# Shaping a minibinder against bacterial tRNA-specific adenosine deaminase

The binder covers a patch of bacterial tRNA-specific adenosine deaminase where strands lie beside the end of a helix and the loop that follows it. This surface offers nonpolar side chains, exposed backbone and positively charged arginines.

Target sequence: MILTPMEIALLEAQSAEKKGEIPVGAVIVHGKTIIARAGNYTKIPHDPTGHAEIRAIRMACRAFQNERIPDCDLYVTLEPCAMCAAAISFARIRRLYYAASDPKSGAVEHGPRFYQQPICHHVPDIYSGFKEREAAKLLKDFFAQKRR

Starting binder, 65 residues with three helices: QENFISEEEALEVVVVVVKHIQKRQGRKLTKEEIFQIIKKLRKEYLGSDDEEAAKKMLKEVQKAL

Backbone model:
Amino acid sequence: MILTPMEIALLEAQSAEKKGEIPVGAVIVHGKTIIARAGNYTKIPHDPTGHAEIRAIRMACRAFQNERIPDCDLYVTLEPCAMCAAAISFARIRRLYYAASDPKSGAVEHGPRFYQQPICHHVPDIYSGFKEREAAKLLKDFFAQKRR
Amino acid sequence: QENFISEEEALEVVVVVVKHIQKRQGRKLTKEEIFQIIKKLRKEYLGSDDEEAAKKMLKEVQKAL
């Protein structure tokens, strides 16, 4: 069985959870090829910028030897925050797919709505809601476990 | 886990990357340039510094180009 990019991003989110990280995963593809995949990694390395999107973008840009990857699509399990929305724009990513929305910290359809701001010079094509329930359940279960 | 893919998956990534760089630069990369890309990507994706495995991959990449 061949997994879709969002399903692989969900596997990265689950891997992050097993390490005690927030369960967010990201995948970057070029055509049909997965170029990068990563989970959230902020707590273990004490790195507040170690979001899944940032780690995946860095990996893909290193592979292509280019700070701009305009033929690539990014799949992430949670609506990007402002930092990641800007990074996606700087990388010139073609398409952004995100699964769960994030009313509290997301910056695409909530909060600052970064891609509607005049300082944003590149806007990806944006698609949301694919695998939303699965992504949201993973986050809900993670935070419920922390209550104990 | 930064090194989570198979040899075959790594080969696919390298071929895609080499073709992309050649198109962007408007030229074919030399054998040495391709070899350096292979070594960097193998280290990042497979966690491997094995130069003999990298030389084997170079032959496969050249066949696919």
């Amino acid at each position: 069985m061949i997994l879709t990019p969002m399903e692989i991003a969900l596997l990265e989110a689950q891997s992050a959870e097993k390490k005690g990280e927030i369960p967010v995963g990201a995948v970057i593809v070029h055509g049909k090829t997965i170029i990068a995949r990563a989970g959230n990694y902020t707590k273990i390395p004490h790195d507040p910028t170690g979001h899944a999107e940032i780690r995946a973008i860095r990996m893909a840009c290193r592979a292509f030897q280019n700070e701009r990857i305009p033929d690539c699509d990014l799949y992430v399990t949670l609506e990007p925050c402002a930092m990641c929305a800007a990074a996606i724009s700087f990388a010139r990513i073609r398409r952004l797919y995100y699964a769960a929305s994030d009313p509290k910290s997301g910056a695409v359809e909530h909060g600052p709505r970064f891609y509607q701001q005049p300082i944003c010079h590149h806007v990806p094509d944006i698609y949301s809601g694919f695998k939303e329930r699965e992504a949201a359940k993973l986050l809900k279960d993670f935070f419920a476990q922390k209550r104990r | 886990q930064e090194n989570f893919i198979s040899e075959e998956e790594a080969l696919e990534v390298v071929v895609v990357v080499v073709k992309h760089i050649q198109k962007r630069q408007g030229r074919k990369l030399t054998k040495e340039e391709i070899f350096q890309i292979i070594k960097k990507l193998r280290k990042e994706y497979l966690g491997s510094d094995d130069e003999e495995a990298a030389k084997k991959m170079l032959k496969e990449v050249q066949k696919a180009l």

All the structures and binding outcomes described here come from computation, and none has been measured. Each round makes one or more replacements in the reference, meaning the best design so far, and is judged against it.

## Round 1: I37L+L41P

What happens with I37L+L41P in the binder's second helix, where I37 grazes target Q65 and L41 rests against target A63?

Prediction: The variant ranks far worse than the starting design and cannot be placed reliably on the target. Proline lacks the backbone NH that a helix uses for hydrogen bonding, so L41P is the likelier cause, although it is not tested alone.

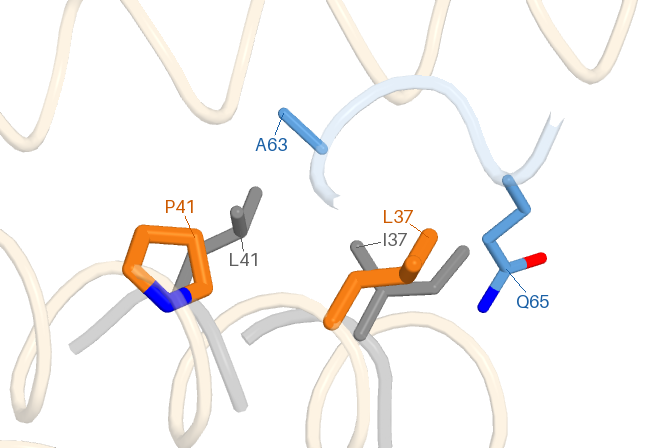
I37L+L41P near target A63 and Q65, with old side chains in gray, new ones in orange and target residues in blue. These views use one predicted model apiece and draw its polar contacts as dashes; the discussion ignores those that don't recur across predictions.

## Round 2: E2W+V17M

Binder E2, in the opening loop, brushes target R55, while V17 in the first helix lies against target A63 and F64. How does E2W+V17M fare?

Prediction: Predicted affinity is far lower, and no dependable bound arrangement emerges. Methionine may be too long for the space that valine fills, but the tryptophan could also contribute.

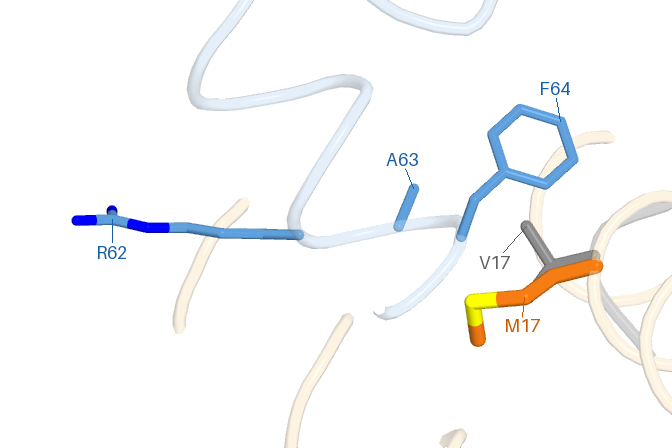
V17M beside target R62, A63 and F64.

## Round 3: V16Y+R24N

In the first helix, V16 nestles among target H30, T33 and F64, and R24 hydrogen-bonds to the backbone of F64. What does V16Y+R24N do?

Prediction: It scores far below the reference, with its position on the target uncertain. Tyrosine may crowd a snug site, asparagine may fall short of the target backbone, or both.

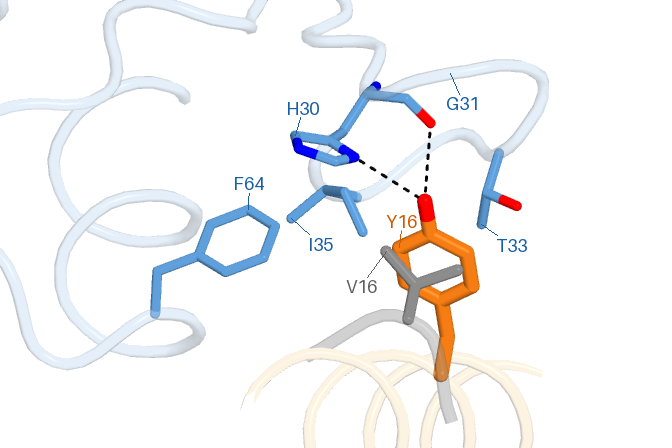
V16Y with target H30, G31, T33, I35 and F64.

## Round 4: F4G+K40R

Neither F4 in the opening loop nor K40 in the second helix touches the target consistently. Does F4G+K40R matter?

Prediction: The pair ranks better and becomes the reference. R40 hydrogen-bonds to the backbone of target R62 and A63 and leans on Q65. Carbonyls at the end of a helix often lack partners, and arginine's broad guanidinium group can bridge them more readily than lysine's amine. That plausibly explains the gain, though F4G may share in it.

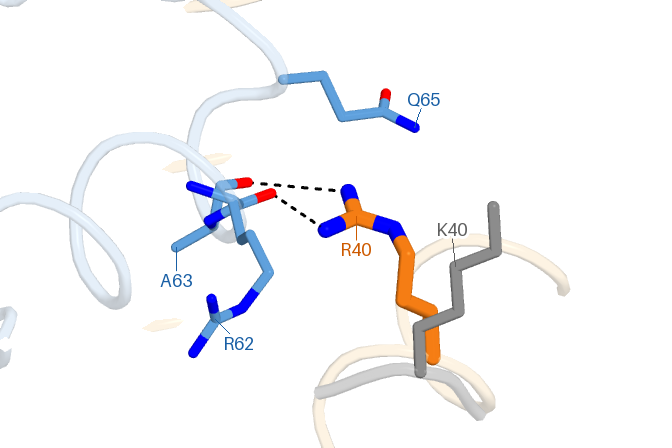
K40R beside target R62, A63 and Q65.

## Round 5: R40D

What if R40D reverses the charge of the binder residue that meets target Q65 and the backbone of R62 and A63?

Prediction: The design scores far below the reference and has no trustworthy pose. Aspartate is short and cannot donate those hydrogen bonds, and its negative charge probably suits the carbonyl oxygens poorly.

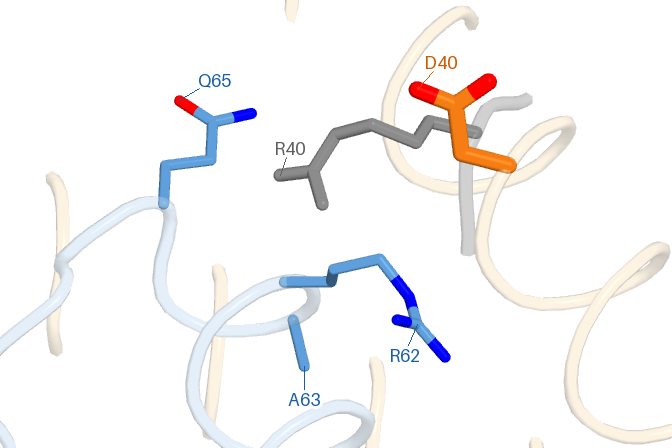
R40D with target R62, A63 and Q65.

## Round 6: H20N

H20, in the binder's first helix, sits against target F64. How does the smaller side chain of H20N compare?

Prediction: Predicted affinity is higher, and H20N is carried forward. N20 still touches F64, while binder Y45 loses its contact with target M59. A compact, neutral amide may fit more comfortably here, but the contacts do not explain the gain.

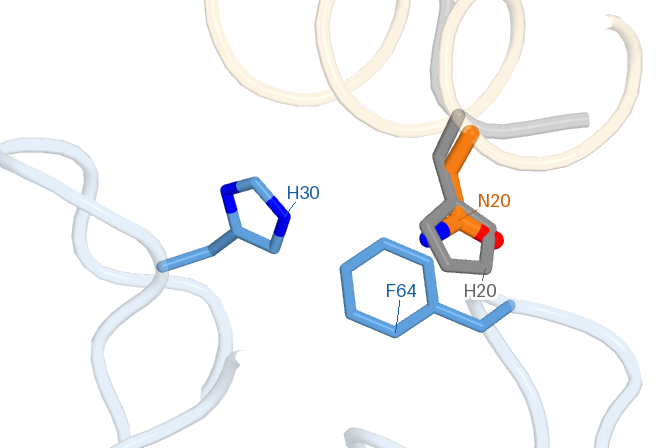
H20N near target H30 and F64.

## Round 7: R40W

R40W puts an aromatic ring where the binder's arginine touches target Q65 and bonds to the backbone of R62 and A63. What follows?

Prediction: The variant ranks worse. W40 lies against R62 and A63 without the hydrogen bonds, and binder L41 parts from A63. Binder I21 gains contact with target F64 and Q65, and Y45 with target M59, but the added packing apparently cannot replace arginine's polar interactions.

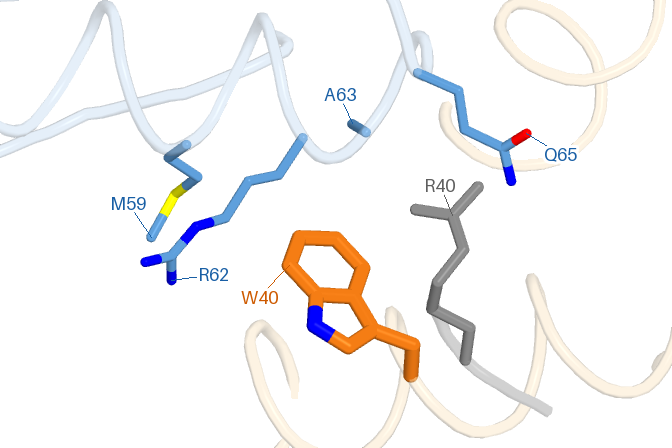
R40W among target M59, R62, A63 and Q65.

## Round 8: V13L

V13, in the first helix, only skims the target strand at T33, I34 and I35. What comes of lengthening it with V13L?

Prediction: This design scores below the reference. L13 does settle against target I35, and binder Y45 regains target M59, so the contacts alone do not account for the drop. Leucine's shape may fit awkwardly against the strand.

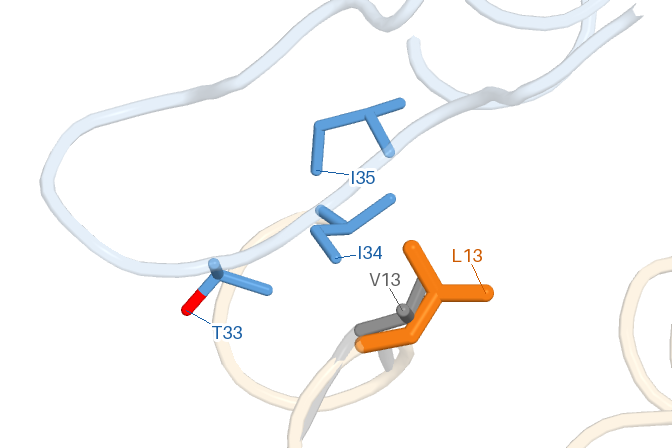
V13L beside target T33, I34 and I35.

## Round 9: V13T+N20E

With binder V13 in light contact with target T33, I34 and I35, and N20 against target F64, what is the effect of V13T+N20E?

Prediction: Predicted affinity is far lower. T13 skims the strand as valine does. E20 keeps F64 and hydrogen-bonds to target H30, but lies near the like-charged target D71. Binder V16 loses F64 as I21 gains it, and binder R24 trades its bonds to the backbone of target F64 and Q65 for the backbone of R68. Charge repulsion may unsettle this region, though the threonine's share is unknown.

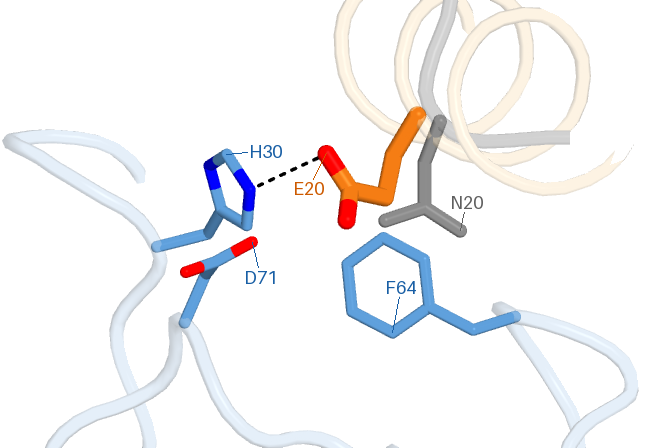
N20E with target H30, F64 and D71.

## Round 10: I5F+L46M

I5 in the opening loop and L46 in the second helix have no lasting contact with the target. Where does I5F+L46M rank?

Prediction: It ranks far better, and both replacements enter the reference. F5 lies against target I34 and R37, while binder V13 now presses on target I35 and Y45 returns to target M59. An aromatic ring suits both isoleucine's hydrocarbon and arginine's flat face, so F5 plausibly fastens the loop to the strand. M46 makes no regular contact, but an indirect contribution remains possible.

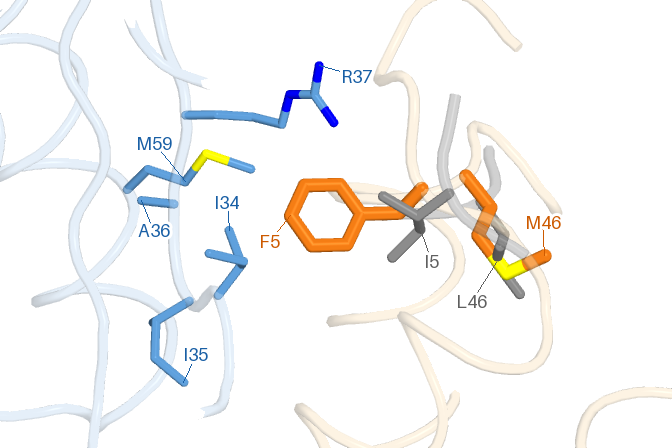
I5F+L46M with target I34, I35, A36, R37 and M59.

## Round 11: K55R+Q62I

What does K55R+Q62I change in the binder's third helix, where neither original residue holds on to the target?

Prediction: Predicted affinity is about the same, so the reference stays. The new side chains also remain off the interface, which probably explains their small effect.

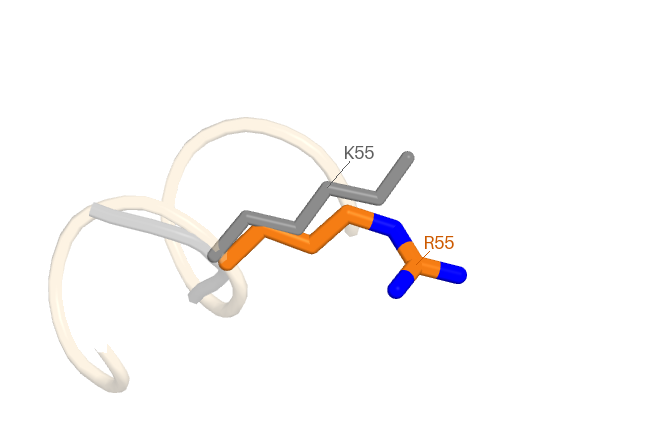
K55R on the binder, with no target residue near enough to draw.

## Round 12: V13L

Binder V13 now rests on target I35. How does V13L perform in this reference?

Prediction: It scores far below the reference. The binder shifts, L13 meets target Y97 and F130 instead, and binder R40 loses its contact with target Q65. The likely reading is that the reference pose leaves too little room for leucine.

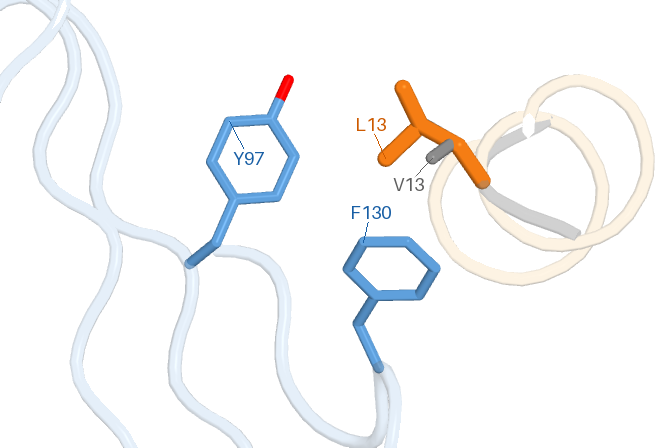
V13L with target Y97 and F130, the reference binder superimposed on the variant's pose.

## Round 13: K31E

K31, in the second helix, has no regular partner on the target. What follows from reversing its charge with K31E?

Prediction: The variant ranks about level with the reference and is not kept. E31 finds no partner either, suggesting that charge at this position matters little to the interface.

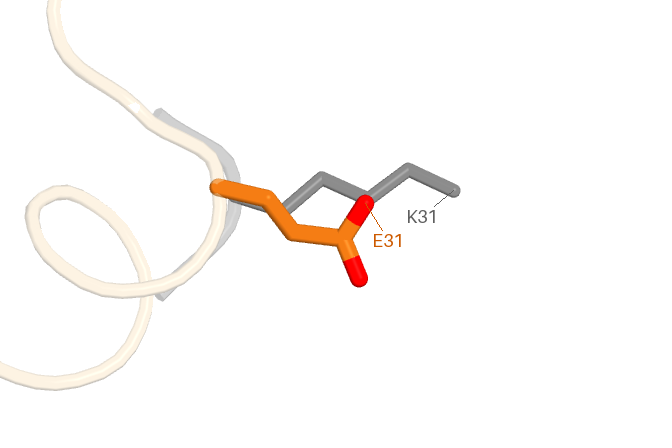
K31E on the binder, with no target residue within drawing range.

## Round 14: E9Q

E9, in the first helix, makes no persistent contact with the target. What happens when E9Q removes its charge?

Prediction: Predicted affinity is lower. Q9 also lacks a lasting contact, so the contacts offer no explanation. Longer-range attraction to the target's arginines is one possible role for the glutamate.

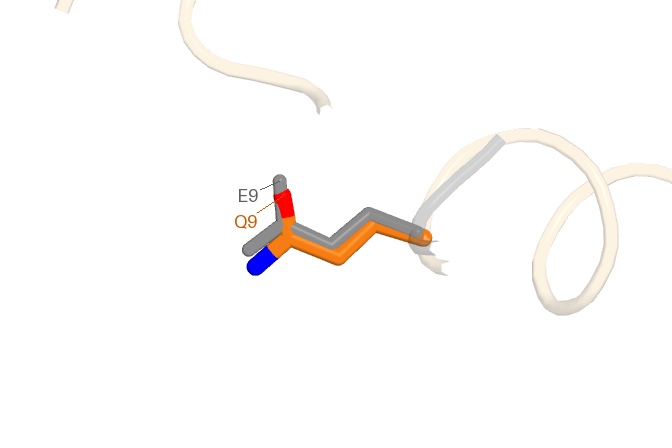
E9Q on the binder, with no target residue close enough to show.

## Round 15: V13L+V14T

In the first helix, V13 touches target I35, while its neighbor V14 has no stable target contact. How does V13L+V14T compare?

Prediction: The pair ranks far worse and yields no convincing bound structure. This fits the earlier results for leucine at position 13, and the polar threonine may also disturb the binder's own packing.

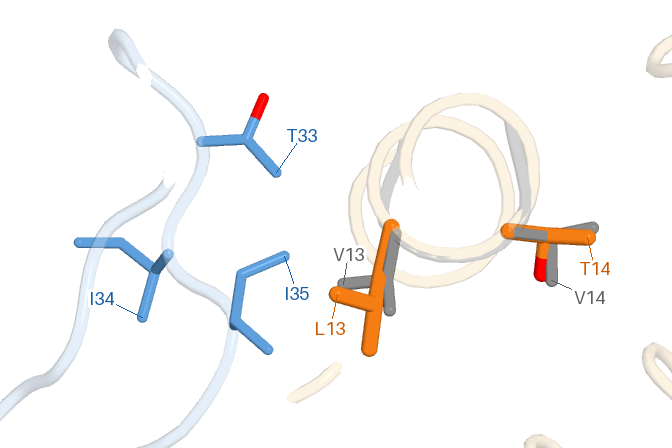
V13L+V14T overlaid on the reference pose, with target T33, I34 and I35.

## Round 16: F5L+R40L

Binder F5 covers target I34 and R37, and R40 engages target R62, A63 and Q65. What does F5L+R40L bring?

Prediction: The variant scores far below the reference. Neither leucine keeps a hold on the target, and binder V13 comes away from target I35. Losing the ring and losing the hydrogen bonds probably both matter, but their shares cannot be separated.

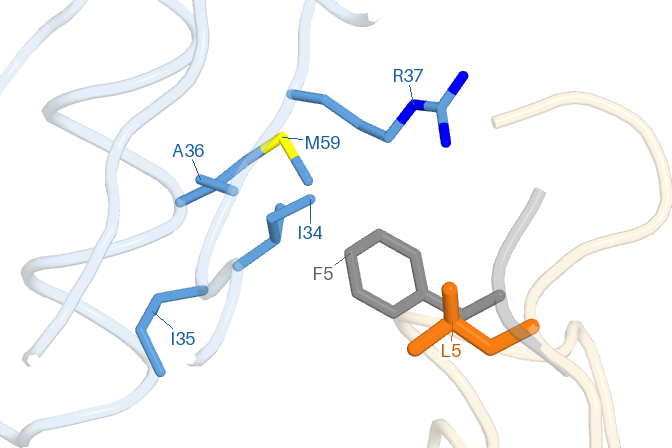
F5L with target I34, I35, A36, R37 and M59.

## What does this target want from a binder?

The best design overall is the one from round 10. It carries F4G+I5F+H20N+K40R+L46M, ranks far better than the start and has a confidently predicted interface.

Final sequence: QENGFSEEEALEVVVVVVKNIQKRQGRKLTKEEIFQIIKRLRKEYMGSDDEEAAKKMLKEVQKAL

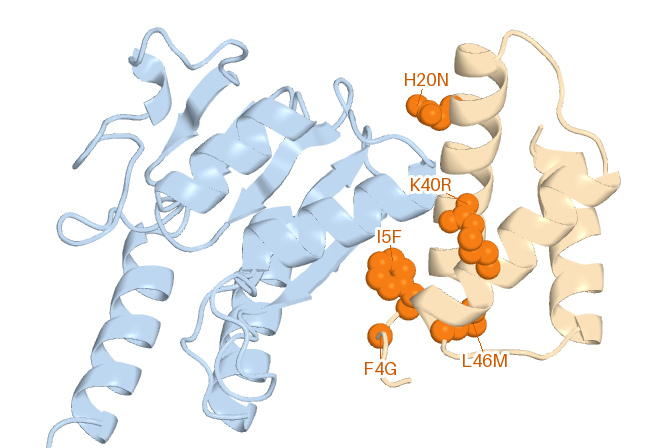
The whole final complex, with the target in pale blue, the binder in pale orange and side chains that differ from the start as orange spheres.

The predictions favor small nonpolar side chains at the center. Binder V13 meets target I35, V16 fits among target H30, T33, I35 and F64, and V17 rests on target A63 and F64. Beside them, neutral asparagine is preferred to histidine at position 20. An aromatic ring at binder position 5 appears to suit target I34 and R37, although it is never tested alone.

Around this center, the models favor long hydrogen-bond donors that reach the target's backbone. The best supported is binder R40, at target R62 and A63, while R24 does similar work at target F64 and Q65. Binder Y45 bonds to the backbone of target I35, E12 bonds to target T33, and E44 forms a salt bridge with target R62, but these positions are never varied. Binder L41 adds nonpolar contact with target A63.

The predictions argue against leucine at binder position 13, aspartate or tryptophan at 40, and glutamine at 9. Paired replacements also cast suspicion on larger residues at 16 and 17, proline in the second helix, and a negative charge near target D71. On this surface, extra contact alone does not raise predicted affinity: the side chain's size and chemistry also appear to need to match the site.